Mutations in a helical minibinder modelled against a SpoIIE family phosphatase

A tryptophan on one of the target's helices is the most distinctive residue of this site, which also takes in charged helical residues, strands and loops. The target is a gammaproteobacterial SpoIIE family protein phosphatase, possibly one domain of it, and the binder has 63 residues. All structures and outcomes were predicted by computer, and none was measured.

Target sequence: MRCSIRNRPFLDEAVSGDAIVCFEHEHWQLLAIIDGAGHGWDAHRLSVEMADYLERRSGIEAPQQMIQELHQLTMPSIGAAVSIVVIDTINNSLTFAGVGNVSAYLLGHKDHSFHSSDGSVGYNLRRITSEQQALLAGDCIVMHSDGIQSRFFTQFDESCKRLNPEDFVDYIFAHFAKEHDDASCLVYRY

Starting binder: MSENELKRRLLYKGYSILEELYKKYKDNPEFIEIFKEVMKYQNRGKYEKAYKVYEKLLKEFFQ

The binder's first helix lay along target Trp41, Arg45, Val48 and Glu55, while its second reached from Trp41 to target Arg6 and Asn7. Each trial mutated the baseline, the best binder up to that point.

1. Tyr22→Ser and Arg44→Lys were made together. The tyrosine had rested on target Ala14 and Trp41, and the arginine had lain against target Arg6 while forming a salt bridge with Asp170. The variant came out far behind in the prediction. No reliable pose emerged, perhaps because serine lacks the ring's surface, or because lysine cannot stack like arginine.

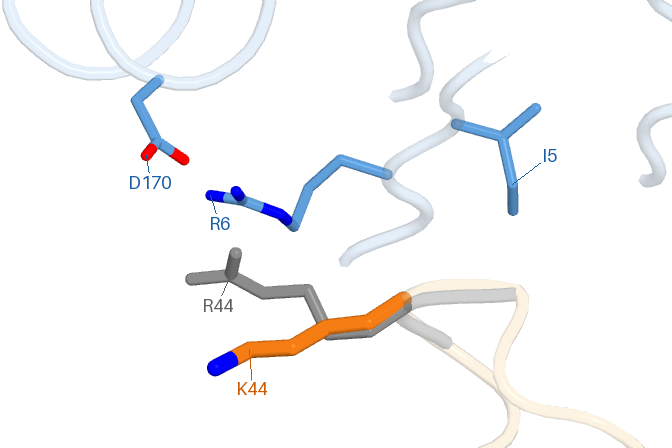
Arg44→Lys near target Ile5, Arg6 and Asp170, with the old side chain gray, the new one orange and target residues blue. In every panel, a dashed line is a polar contact in that particular model; some don't hold up in repeat predictions, and the text doesn't count them.

2. Asn43→Val replaced a residue that touched target Asn7 and shared a backbone hydrogen bond with it, while Arg44→Ser removed the partner of target Asp170. A large predicted loss followed. The binder could not be placed with confidence; serine cannot form the salt bridge, and branched valine may have disturbed the backbone pairing.

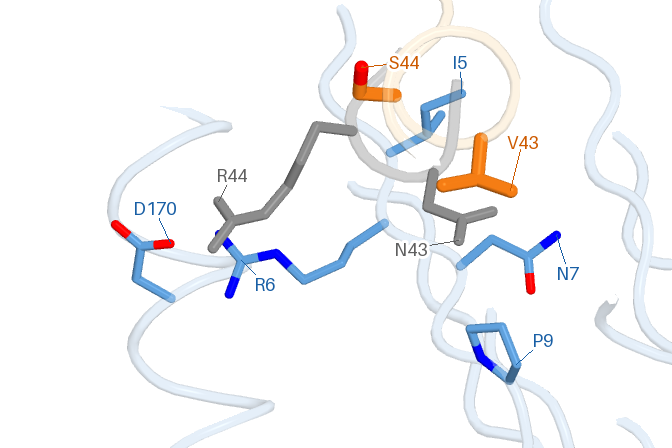
Asn43→Val and Arg44→Ser near target Arg6, Asn7 and Asp170.

3. Tyr22→Met and Asn43→Pro altered the residues facing target Trp41 and Asn7, respectively. The design ranked much lower, and its pose was uncertain. Proline lacks an amide hydrogen and distorts helices, which could have broken the backbone bond, although losing the tyrosine ring may also have mattered.

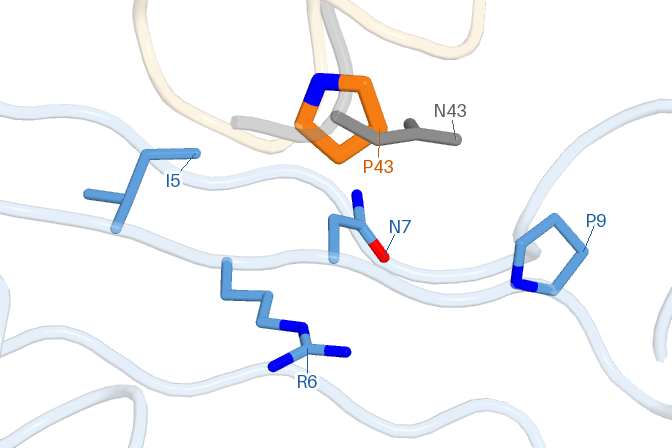
Asn43→Pro, laid onto the earlier design's pose, near target Arg6, Asn7 and Pro9.

4. Glu19→Ile changed a residue that touched target Trp41 and paired with Arg45, and Tyr22→Asp changed another neighbor of that tryptophan. Predicted affinity decreased sharply. Both new residues still met Trp41, the aspartate through a hydrogen bond, but this apparently could not make up for losing the salt bridge and the contact with target Ala14.

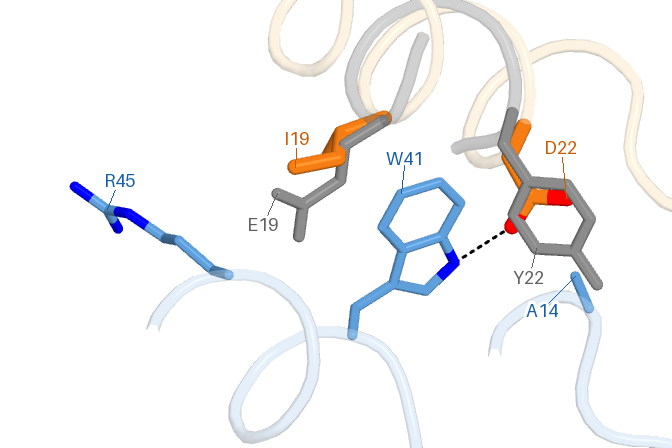
Tyr22→Asp and Glu19→Ile beside target Ala14, Trp41 and Arg45.

5. Glu5→Phe was combined with Arg8→Ala. The glutamate had only grazed the target around Phe23, whereas the arginine had bonded to the backbone of target Cys22 and paired with Glu55. The ranking was essentially unchanged, and the baseline stayed. Neither replacement held a lasting contact, suggesting that Arg8 contributed less than its bonds implied.

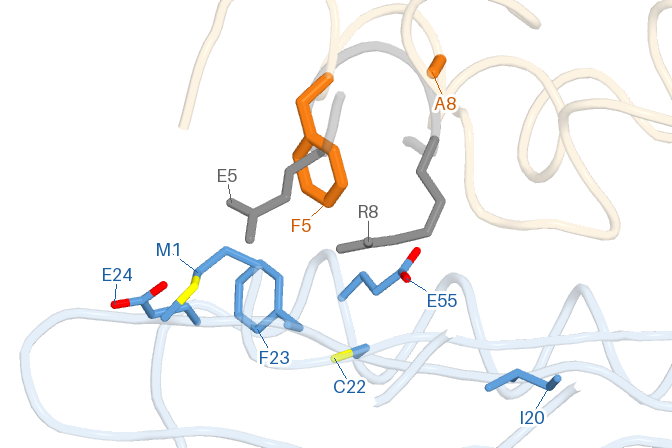
Arg8→Ala and Glu5→Phe near target Cys22, Phe23, Glu24 and Glu55.

6. Glu19→Arg reversed the charge facing target Arg45, and Phe35→Trp enlarged a ring lying on target Ala14 and Trp41. In the prediction, this pair fell far behind. Both still touched Trp41, but the salt bridge vanished, and binder Tyr12 and Tyr15 lost contacts. Charge repulsion or the bulkier ring may have shifted the first helix.

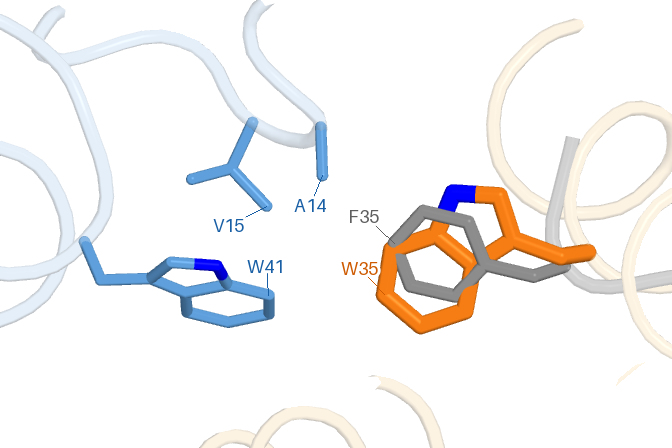
Phe35→Trp beside target Ala14, Val15 and Trp41.

7. Leu6→Glu, at a position without stable target contact, accompanied Tyr12→Arg. The tyrosine had bonded to the backbone of target Ile20 and covered Val48, Ala51 and Glu55. The result was a predicted gain, and both mutations entered the baseline. Arg12 preserved the backbone bond and added a salt bridge with Glu55, a plausible benefit, though its effect was not separated from that of Glu6, which stayed clear of the target.

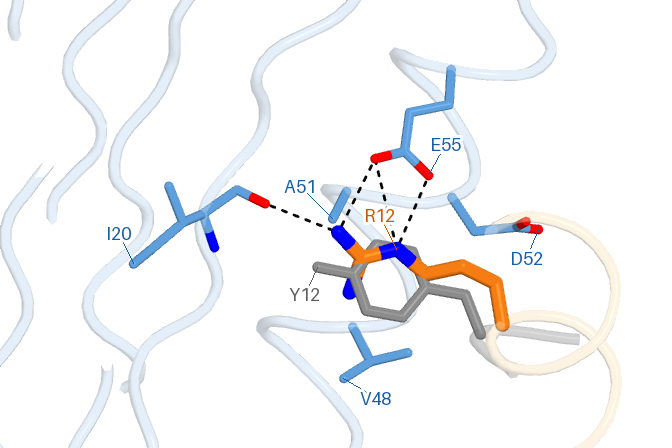
Tyr12→Arg among target Ile20, Val48, Ala51, Asp52 and Glu55.

8. Arg8→Glu and Arg12→Glu reversed the binder charges paired with target Glu55. The variant ranked far lower. Glu8 made no lasting contact, and Glu12 merely brushed target Arg56, without the bond to Ile20. The acidic patch at target Asp52 and Glu55 probably repelled the new carboxylates.

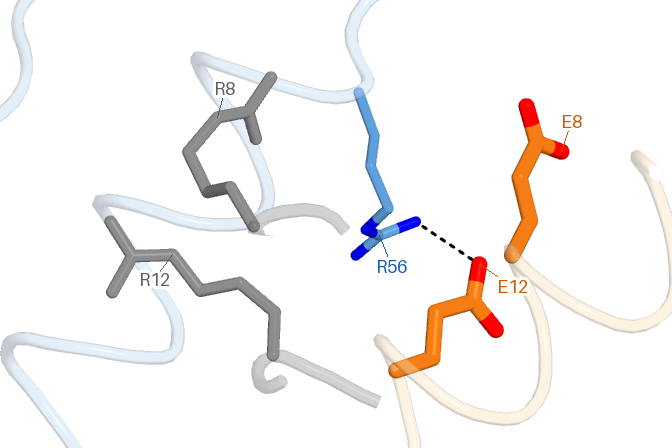
Arg12→Glu and Arg8→Glu near target Arg56, with the old binder laid onto the new pose.

9. Arg9→Phe replaced a residue by then only skimming target Phe23 and Glu55, and Lys46→Leu replaced a loop residue paired with target Glu166. Predicted affinity decreased. The phenylalanine scarcely reached target Arg56 and the leucine found no steady partner, so charged groups seem to have been surrendered for little new packing.

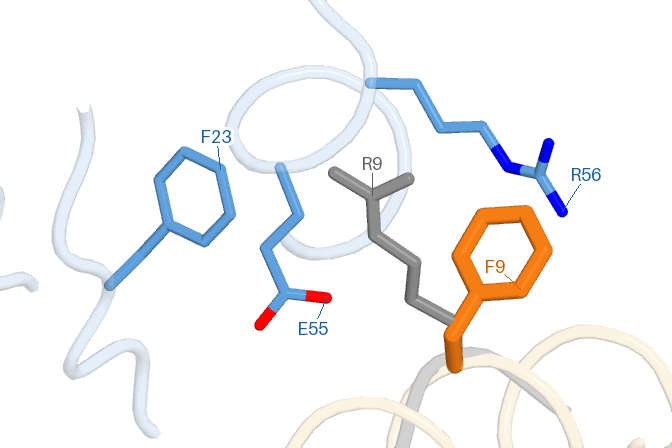
Arg9→Phe near target Phe23, Glu55 and Arg56.

10. Arg44→Phe removed the side chain lying on target Arg6 and paired with Asp170, while Gly45→Val enlarged a loop residue in faint contact with target Ile5. The predicted loss was large. The binder adopted a different pose, with Phe44 away from the target and Val45 just grazing target Arg56. Either the missing salt bridge or a stiffer loop could have dislodged it.

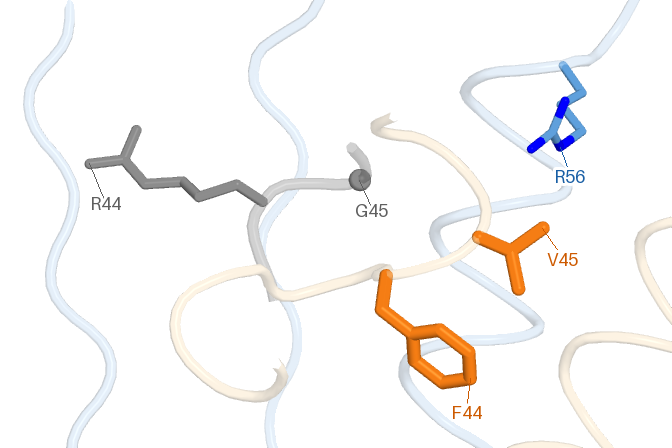
Arg44→Phe and Gly45→Val near target Arg56, with the old binder laid onto the new pose.

11. Lys13→Ala changed a residue with no persistent target contact, and Tyr15→Val shrank one resting on target Val48. This design came out ahead in the prediction and became the baseline. Val15 kept that contact, binder Arg12 now also reached Val48, and Ala13 lightly touched target Arg56. Smaller side chains may have let the helix settle closer, and removing the lysine may have eased repulsion from Arg56.

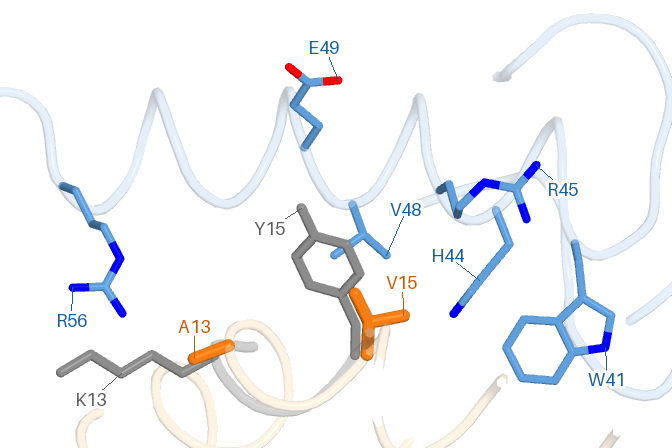
Tyr15→Val and Lys13→Ala near target Arg45, Val48 and Arg56.

12. Arg12→Lys was paired with Glu19→Leu. The arginine had bonded to target Ile20 and Glu55 while lying across Val48, Ala51 and Asp52; the glutamate had engaged target Trp41 and Arg45. Predicted affinity dropped steeply, and no dependable pose was found. Leucine cannot pair with Arg45, and lysine lacks the broad, flat end shared by arginine and tyrosine, so either could have been responsible.

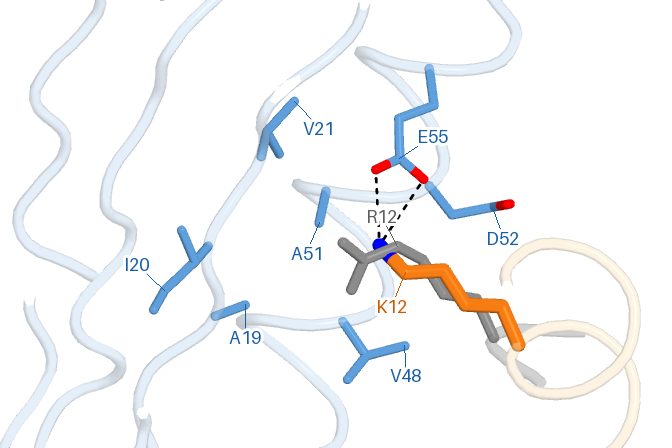
Arg12→Lys among target Ile20, Val48, Ala51, Asp52 and Glu55.

13. Phe35→Leu removed a ring from target Ala14 and Trp41, and Gly45→Glu added a side chain near target Ile5. The pair ranked well below the baseline, by a large margin. Glu45 bonded to the Ile5 backbone, and binder Lys36 and Met39 gained contacts, but Leu35 no longer reached Trp41 and binder Tyr22 left Ala14. Looser aromatic packing, or the loss of glycine's flexibility, may have outweighed the additions.

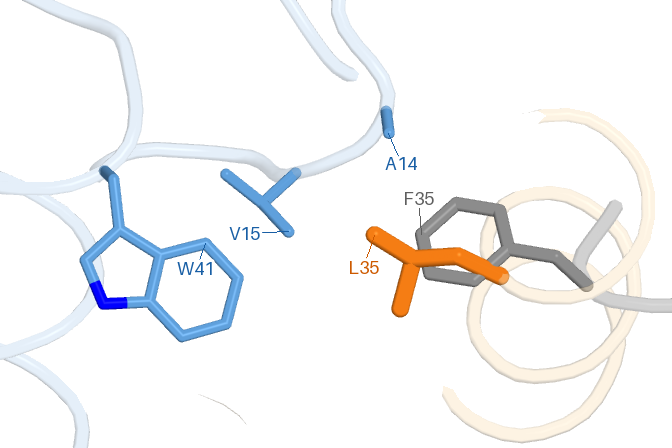
Phe35→Leu beside target Ala14, Val15 and Trp41.

14. Arg8→Met replaced a salt-bridge partner of target Glu55, and Gln42→Thr changed a residue at the fringe of target Ile5. Predicted affinity increased, and both were carried forward. Met8 still lay against Glu55, and Thr42 remained peripheral. Binder Glu5 gained a hydrogen bond to the target Glu24 backbone, and the backbone of binder Arg9 gained one to target Arg56, although the Lys46 salt bridge with target Glu166 was lost. The first helix may have become better seated.

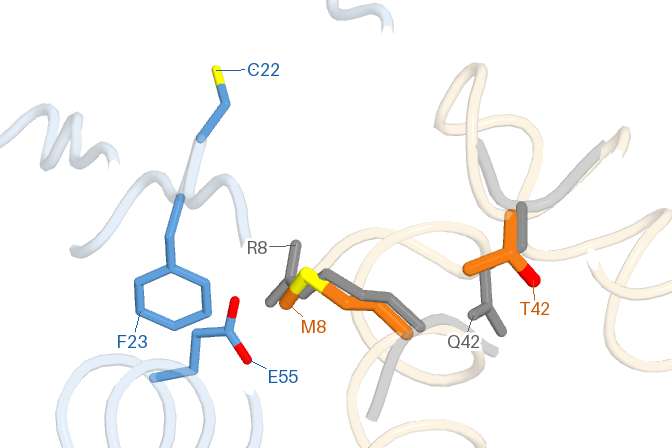
Arg8→Met and Gln42→Thr, with target Cys22, Phe23 and Glu55.

15. Glu5→Ser shortened a residue touching target Phe23 and Glu24, while Tyr22→Phe removed the hydroxyl from the ring on target Ala14 and Trp41. The prediction hardly moved, and neither was adopted. Ser5 lost its hold on the target, whereas Phe22 retained the tyrosine's packing. The ring therefore seemed to matter more than its hydroxyl, and the Glu5 contacts appeared dispensable.

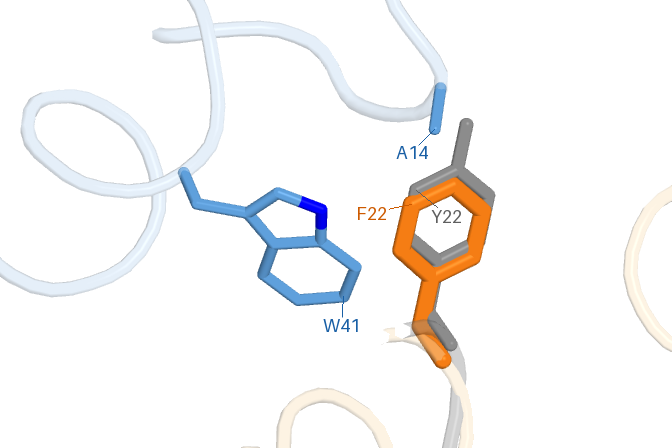
Tyr22→Phe beside target Ala14 and Trp41.

16. Met8→Arg restored the original residue beside target Glu55, and Ser16→Tyr enlarged one that had no regular target contact. The variant came out behind in the prediction. The salt bridge returned and Tyr16 leaned on target Arg45, but the hydrogen bonds of binder Glu5 and Arg9 disappeared. This was consistent with methionine seating the helix better, although the added tyrosine could also have displaced it.

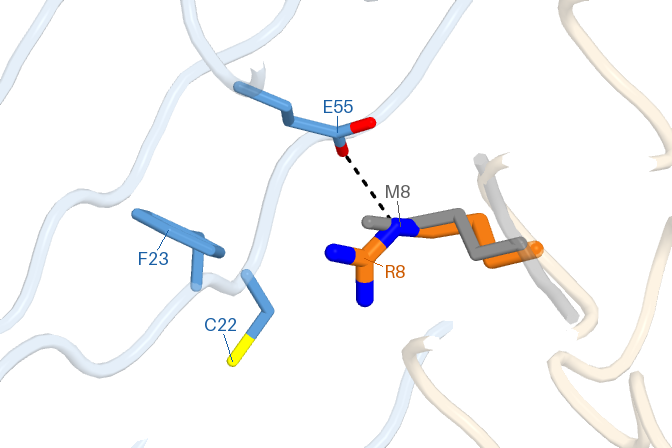
Met8→Arg near target Cys22, Phe23 and Glu55.

17. Arg9→His changed a residue lying against target Arg56, and Arg12→Tyr replaced the partner of target Ile20 and Glu55. The design ranked about level with the baseline, which was retained. Tyr12 covered target Val48, Ala51 and Asp52 without the arginine's polar bonds, while His9 touched Arg56 and hydrogen bonded to Asp52. That new bond, with less positive charge beside Arg56, may have offset the losses.

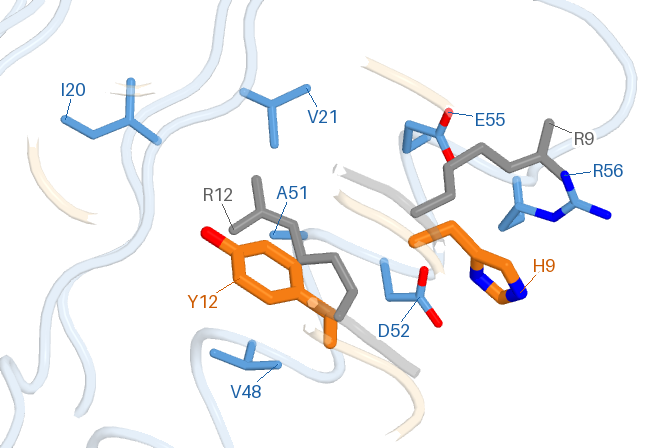
Arg12→Tyr and Arg9→His near target Ile20, Val48, Asp52, Glu55 and Arg56.

The best design overall came from trial 14 and carried Leu6→Glu, Arg8→Met, Tyr12→Arg, Lys13→Ala, Tyr15→Val and Gln42→Thr. It ranked far higher than the starting binder, with a confidently predicted interface.

Final binder: MSENEEKMRLLRAGVSILEELYKKYKDNPEFIEIFKEVMKYTNRGKYEKAYKVYEKLLKEFFQ

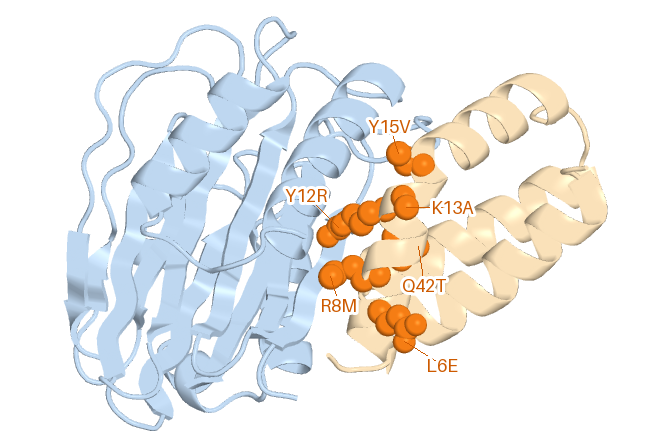
The whole final complex, with the target pale blue, the binder pale orange and side chains that differ from the start as orange spheres.

The predictions favored a binder that surrounded target Trp41, with tyrosine or phenylalanine at position 22, phenylalanine at 35, and Leu18 alongside. Glu19 both touched that tryptophan and paired with target Arg45. Further along the first helix, they favored arginine at 12, bonded to target Ile20 and Glu55, though tyrosine did about as well when accompanied by His9. Methionine at 8, alanine at 13 and valine at 15 suited the neighboring surface, while position 5 was tolerant. At the end of the second helix, they favored keeping Asn43 against target Asn7, Arg44 between target Arg6 and Asp170, and glycine at 45.

Because mutations came in pairs, these individual preferences remain inferences. The predictions argued against acidic residues at both 8 and 12, non-aromatic residues at 22, resizing Phe35, and replacing Glu19 or the stretch from Asn43 to Gly45.